Side-chain swaps in a minibinder against Halobacteria dihydrofolate reductase

The starting design is a 65-residue minibinder with three helices, the first of which lies across dihydrofolate reductase from Halobacteria. All structures and outcomes here are computed rather than measured, so every effect on binding is a prediction.

Target sequence: MTDAPELETDRELVGIVAVADNGVIGRDGEMPWHLPEDLRHFKETTMDHPVIMGRVTHEGILEALGEPLPGRTTVVLTSRDLETPGNAVVARDLEGALEAAERAADERHGGTNRLFVAGGATVYEGFLSSLDRLIVTEIDDDPAGDATFPERDPETWREVERDDRDGFSFVEYVRKE

Starting design: QEKLLRKFFLFLMMKFPDKDDVDPNDSIFGFSPETLAKALVEFAKQQNLSPEDAKKLLKEILKEQ

A model of the two together, with the target as the first chain:
Amino acid sequence: MTDAPELETDRELVGIVAVADNGVIGRDGEMPWHLPEDLRHFKETTMDHPVIMGRVTHEGILEALGEPLPGRTTVVLTSRDLETPGNAVVARDLEGALEAAERAADERHGGTNRLFVAGGATVYEGFLSSLDRLIVTEIDDDPAGDATFPERDPETWREVERDDRDGFSFVEYVRKE
Amino acid sequence: QEKLLRKFFLFLMMKFPDKDDVDPNDSIFGFSPETLAKALVEFAKQQNLSPEDAKKLLKEILKEQ
């Protein structure tokens, strides 16, 4: 079994995720919690940035909004032939997704230094070794689910910010040197 | 249903501006009642909801505050 290749970029790769205490991030392609504050947090955090995500996550957004996330450039990581409306683009592998996100940063988002990686589980797994930062909503719950955030070495990540709320926390981690 | 409620809040949060000088005592999830009503009407049209389903959704939204 080979490790995922280390992706090279001069920009900060940031994973953004909501995860329960038991590691669950999803069930049947949806989040098993209802937390409007986290949706606002996601919007504010990712606005005017490229966001890499998987097909299922992207399709759920299309079902809800009728369009890709407004004000961002969505990079949909999938091996399928996919047509997507608006300002979303398709990439077929991790390197292609990163290259598309870098182009979007330069062409659409003022050369931003930050690229986001949003779910699902397979996309997080593919990028985990290359992420510089995790922006995590830690949900104080143990829901049933079929998708989990990849296991990570606690020696690799240092907590740098924490904002405790009622039933969840907004937390940031950076990769240790 | 819970799935529709989650879609509505995604729609609301992503497509409507955050509070704009809204009185916290007269806001629903940081939105004016007028903005929430507009969002619900637009969402119901987009999702092709029956009036009954839209009314049911409104009840679920009000439970969440």
């Amino acid at each position: 079994m080979t490790d995922a290749p280390e992706l090279e970029t001069d920009r900060e790769l940031v994973g953004i995720v909501a995860v329960a205490d038991n590691g669950v991030i999803g069930r049947d392609g949806e989040m098993p919690w209802h937390l409007p504050e986290d949706l606002r947090h996601f919007k504010e955090t990712t606005m005017d940035h490229p966001v890499i995500m998987g097909r299922v996550t992207h399709e759920g957004i299309l079902e809800a909004l009728g369009e890709p996330l407004p004000g961002r450039t969505t990079v949909v990581l999938t091996s399928r032939d996919l047509e997507t409306p608006g300002n979303a683009v398709v990439a077929r592998d991790l390197e292609g997704a990163l290259e598309a996100a870098e182009r979007a940063a330069d062409e659409r988002h003022g050369g931003t230094n930050r690229l986001f990686v949003a779910g699902g589980a397979t996309v997080y797994e593919g990028f985990l070794s290359s992420l510089d930062r995790l922006i995590v909503t830690e949900i104080d719950d143990d829901p049933a689910g079929d998708a989990t955030f990849p296991e990570r070495d606690p020696e690799t990540w240092r907590e740098v910010e924490r904002d405790d709320r009622d039933g969840f926390s907004f937390v940031e981690y950076v990769r240790k040197e | 249903q819970e799935k529709l409620l989650r879609k509505f809040f995604l729609f609301l949060m992503m497509k409507f501006p955050d509070k704009d000088d809204v009185d916290p005592n007269d806001s629903i999830f940081g939105f004016s009642p007028e903005t929430l009503a507009k969002a619900l009407v637009e969402f119901a049209k987009q999702q092709n909801l029956s009036p009954e389903d839209a009314k049911k959704l409104l009840k679920e939204i009000l439970k969440e505050q």

In the middle of helix 1, the binder's F9, L10, F11, M13 and M14 cover a nonpolar patch formed by the target's P36, L39, I61, A64, L65 and L69. Salt bridges surround it: binder K3 and R6 pair with target E30, binder K7 with target E63, binder K15 with target E67, and binder D18 with target R40. From helix 2, the binder's Q46 and Q47 hydrogen bond to the target backbone. Each trial modifies the working design, meaning the best design so far, and is compared with it.

Trial 1 makes the swap R6N in helix 1, and the predicted effect is positive. Arginine forms a salt bridge with target E30 and a hydrogen bond to the backbone of target M31. Asparagine keeps that backbone bond and also hydrogen bonds to target E30 and H34, while binder K3 loses its salt bridge. A short amide may fit this target loop better than a long, charged side chain. R6N enters the working design.

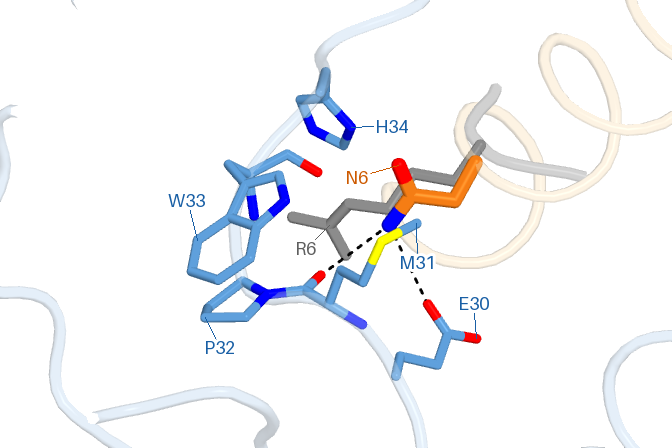
R6N is shown with the old side chain in gray, the new one in orange, and target E30, M31, P32, W33 and H34 in blue. The close-ups each come from a single predicted structure, whose polar contacts are dashed; the text counts only contacts that most of the models share.

In trial 2, F9N in helix 1 ranks lower. The phenylalanine ring rests against target H34 and P36, whereas asparagine only grazes them and nearby L39. Binder E64 also stops packing against target H34. The likely cost is the loss of a broad nonpolar face that suits the histidine and proline rings, and F9 stays.

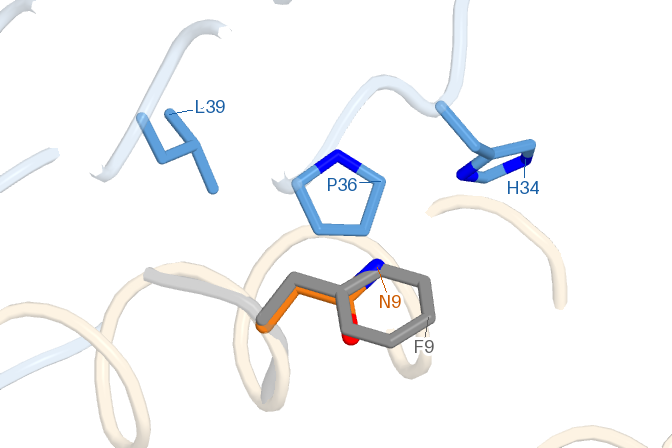
F9N is shown beside target H34, P36 and L39.

Trial 3 tries L10W in the middle of helix 1, and it ranks about level with the working design. Leucine contacts target L39, I61 and A64. Tryptophan keeps these and extends to target M31 and F42. There seems to be room for a larger hydrophobic group, but the added contacts bring no clear predicted gain, so leucine is retained.

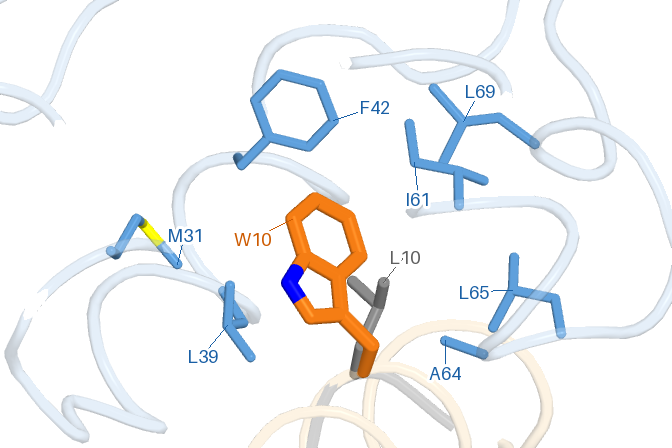
L10W is shown among target M31, L39, F42, I61, A64, L65 and L69.

Trial 4 puts L10Q at the same position and underperforms in silico by a wide margin. Where leucine nestles against target L39, I61 and A64, the glutamine variant cannot be placed reliably, so its contacts are unknown. Since tryptophan is tolerated, polarity is a likelier problem than size: an amide would find few hydrogen-bond partners in this patch. The swap is dropped.

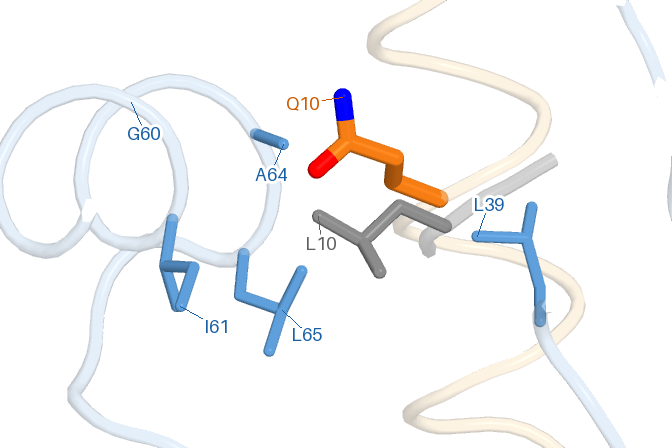
L10Q is shown with target L39, G60, I61, A64 and L65.

Trial 5 combines K3R in helix 1 with D18E in the following loop, and the predicted effect is neutral. Lysine at position 3 now only leans on target E30, while arginine adds salt bridges to target D28 and E30. Glutamate, like aspartate, pairs with target R40 and sits near the like charge of target E44. Binder M14 loses contact with target L39. The extra charge pairs may be too exposed to count for much, and neither swap is adopted here.

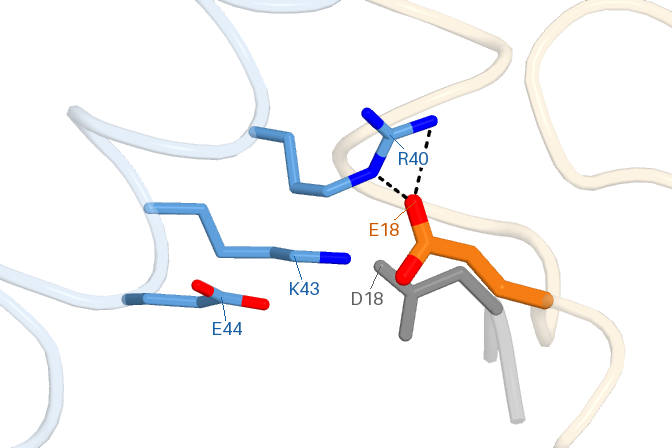
D18E is shown next to target R40, K43 and E44.

Trial 6 pairs K3R with K7M, both in helix 1, and the result outperforms the working design in silico. Binder R3 stays against target E30 and forms salt bridges with target E30 and E63. Methionine gives up the salt bridge from binder K7 to target E63 but still lies along target E63 and A64. Arginine may take over the charge pairing while methionine supplies a more hydrophobic surface, though neither swap is tested alone. Both are carried forward.

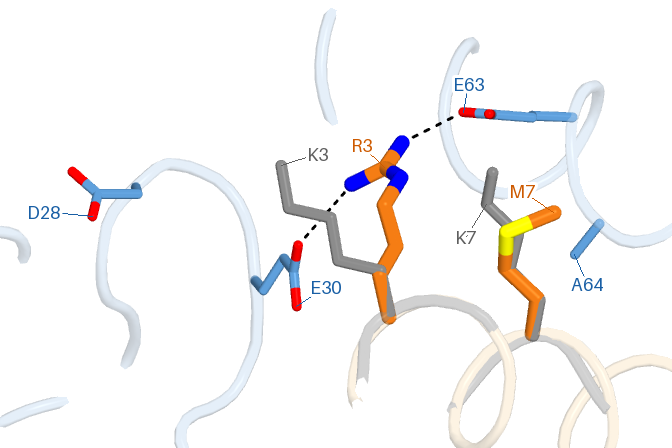
K7M and K3R are shown with target D28, E30, E63 and A64.

With N6T in helix 1 and Q47L in helix 2, the design in trial 7 is expected to be a weaker binder. Threonine hydrogen bonds to target H34, as asparagine does. Leucine has no side-chain donor to replace glutamine's hydrogen bond to the backbone of target E63, and it hardly reaches that residue. That loss is a plausible cause, but threonine's poor fit in helices could also contribute. Both swaps are discarded.

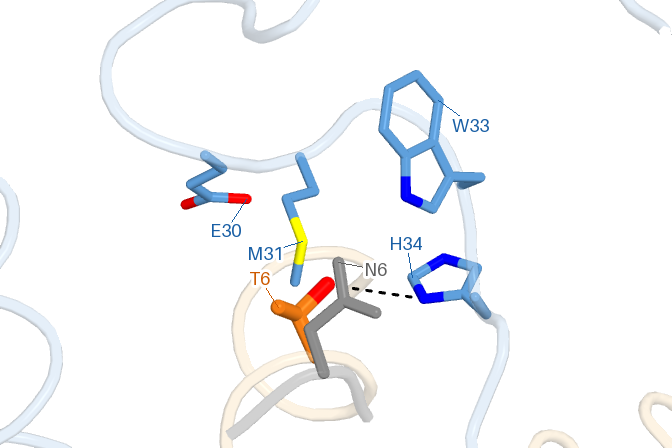
N6T is shown alongside target E30, M31, W33 and H34.

Trial 8 introduces F11V in helix 1, which is predicted to destabilize the complex. Both side chains touch target L65, but the surroundings shift: binder L10 trades target L39 for L65, and binder Q47 loses its hydrogen bond to the backbone of target E63. The larger ring may help hold this part of the interface in position, and F11 is kept.

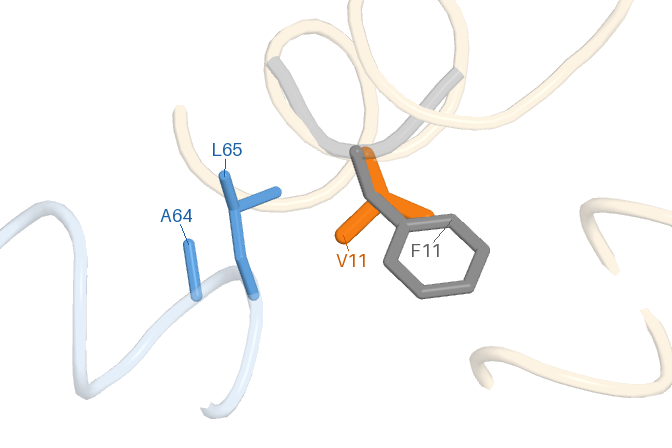
F11V is shown near target A64 and L65.

For trial 9, E2Q in helix 1 comes with F43M in helix 2, and the predicted effect is negative. Glutamine keeps glutamate's contact with target H34 and adds a hydrogen bond to it. Binder F43 only brushes target A64, and methionine makes no lasting contact with the target. Elsewhere, binder L10 leaves target L39 and binder D18 loses its salt bridge to target R40. These losses suggest a shift in how the binder sits, which cannot be assigned to either swap. Neither is kept.

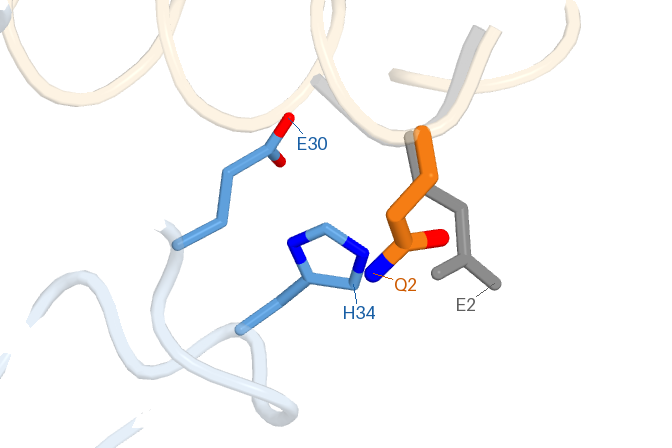
E2Q is shown with target E30 and H34.

Trial 10 places G30I in the binder loop between helices 1 and 2, and the variant ranks lower. Glycine lies just within reach of target R40, while isoleucine finds no steady partner. Binder I28 gains contact with target E37 and binder E64 hydrogen bonds to target H34, but the backbone of binder F29 loses its hydrogen bond to target R40. Glycine may permit a loop shape that a branched residue resists, and it stays.

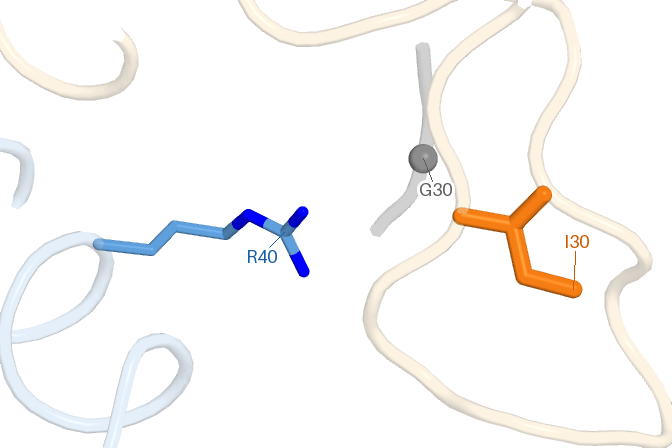
G30I is shown beside target R40.

Trial 11 joins M13F in helix 1 with E64Q in helix 3, leaving predicted binding about unchanged. Like methionine, phenylalanine covers target P36, L39 and R40, and its backbone hydrogen bonds to target K43. Glutamine has less contact with target H34 than glutamate does, and binder L10 loses target L39. Position 13 appears to accept a ring, although the two swaps could offset each other. The working design remains as it is.

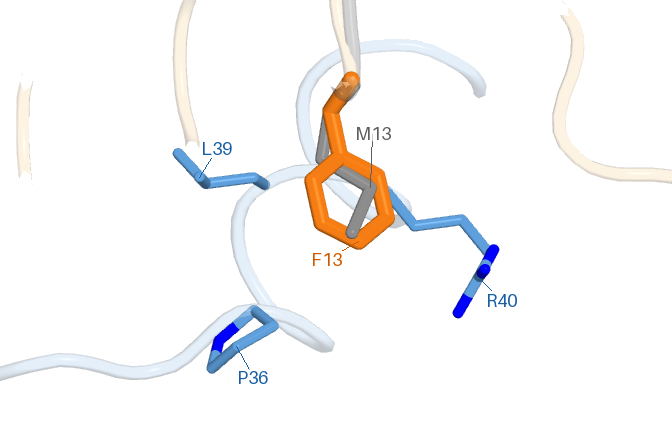
M13F is shown against target P36, L39 and R40.

In trial 12, F16Y in the loop just after helix 1 performs about the same in silico. Phenylalanine has only a glancing contact with target K43, and the tyrosine variant hydrogen bonds to that residue through the binder backbone. The added hydroxyl has no evident target partner, which may explain why so little changes. The swap is not taken up.

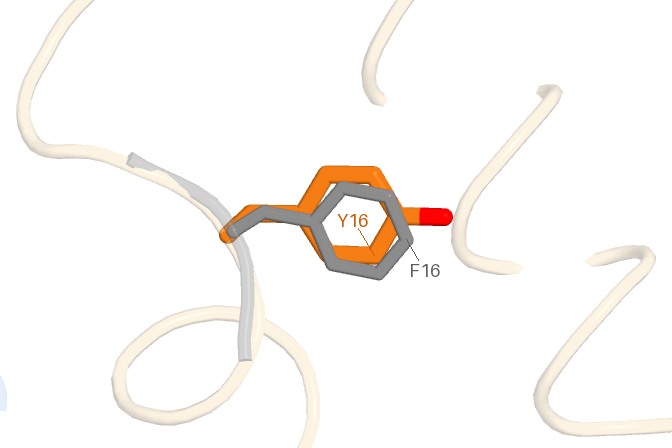
F16Y is shown with no target residue close enough to be drawn.

Trial 13 tests F43V in helix 2, and it ranks far lower. Valine loses the ring's faint contact with target A64, while binder Q46 gains a hydrogen bond to the backbone of target E63. These contacts do not explain so large a drop. Binder F43 may brace the binder's own fold, which would also fit the lower rank of the variant containing F43M. Phenylalanine is retained.

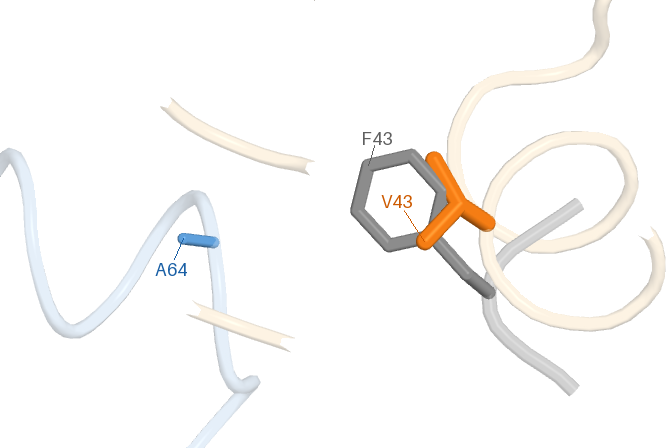
F43V is shown near target A64.

Trial 14 makes the loop swap D18E alone, and it is predicted to leave the stability of the complex much the same. Aspartate pairs with target R40 and K43 in the working design, whereas glutamate lies against R40 and pairs only with it. Both remain near target E44, so the longer acid probably does not relieve any repulsion there. Binder D18 stays.

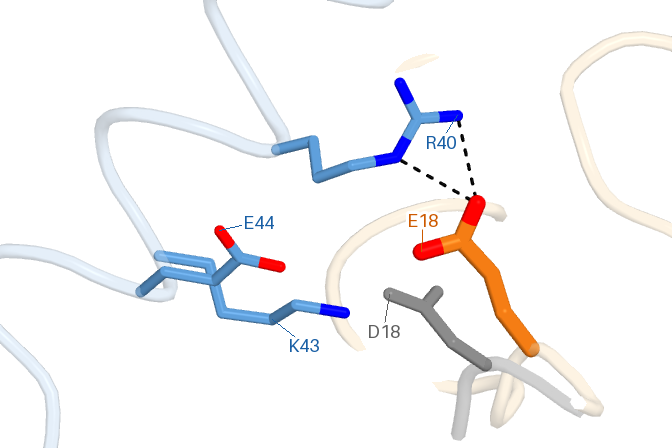
D18E is shown with target R40, K43 and E44.

Trial 15 brings M7V to helix 1, and this variant is expected to be a much weaker binder. Methionine spans target E63 and A64, but valine reaches only A64. Lysine also reaches both, so the position seems to need length as well as nonpolar surface. Valine's branching next to the backbone may also unsettle the helix. The swap is rejected.

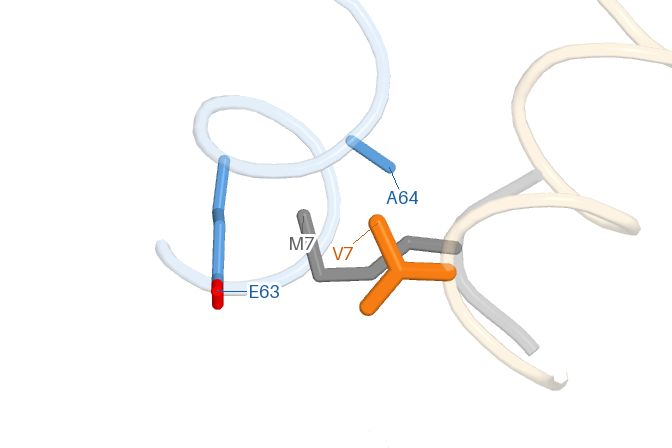
M7V is shown beside target E63 and A64.

In trial 16, M14E near the end of helix 1 is predicted to stabilize the complex. Methionine contacts target L39, K43, L65 and L69. Glutamate keeps target K43 and L65, gives up L39 and L69, and gains contact with target P70 and a salt bridge to target R72. Binder N6 also settles against target M31 and hydrogen bonds to the backbone of target W33, while binder L10 picks up target L65. Position 14 apparently lies where the nonpolar patch meets a basic rim, so an acid can repay the lost packing. M14E joins the working design.

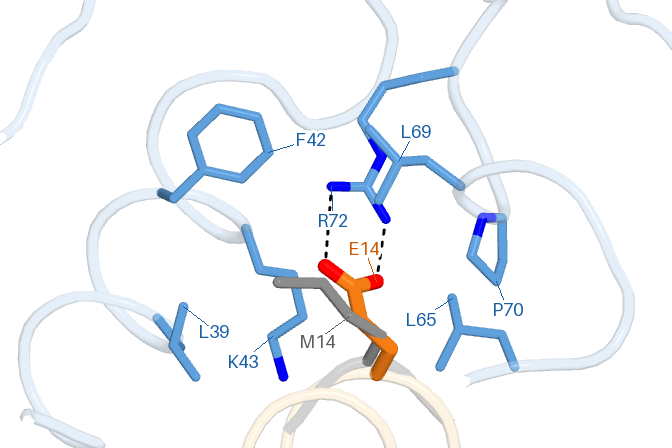
M14E is shown among target L39, F42, K43, L65, L69, P70 and R72.

The best design overall carries K3R, R6N, K7M and M14E. It ranks far higher than the starting design, and its interface is predicted with confidence.

Final design: QERLLNMFFLFLMEKFPDKDDVDPNDSIFGFSPETLAKALVEFAKQQNLSPEDAKKLLKEILKEQ

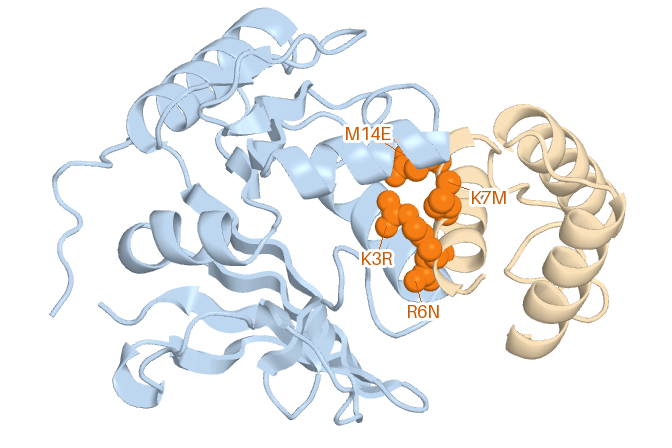
The whole final complex is shown with the target in pale blue, the binder in pale orange, and the side chains that differ from the start as orange spheres.

Against this target, the predictions favor a helix with a hydrophobic center. Binder F9, L10, F11 and M13 carry that center, covering target P36, L39, I61, A64 and L65. The rings at positions 9 and 11 are preferred to the smaller residues tried. Larger hydrophobic side chains appear tolerated at 10 and 13, without a clear gain.

Around the center, the predictions favor side chains matched to the nearby target groups. These are a short amide at binder position 6 for the target loop from M31 to H34, and an acid at 14 for target R72. Arginine at 3 and methionine at 7 are favored as a pair beside target E30, E63 and A64, and either acid serves at 18 opposite target R40.

The changes to avoid, on these predictions, are polar amides at binder positions 9 and 10 and valine at 7, 11 or 43. Designs that lose the hydrogen bond from binder Q47 to target E63, or from binder F29 to target R40, also rank lower. Binder G30 and F43 are worth preserving even though they scarcely meet the target, probably because they shape the binder itself.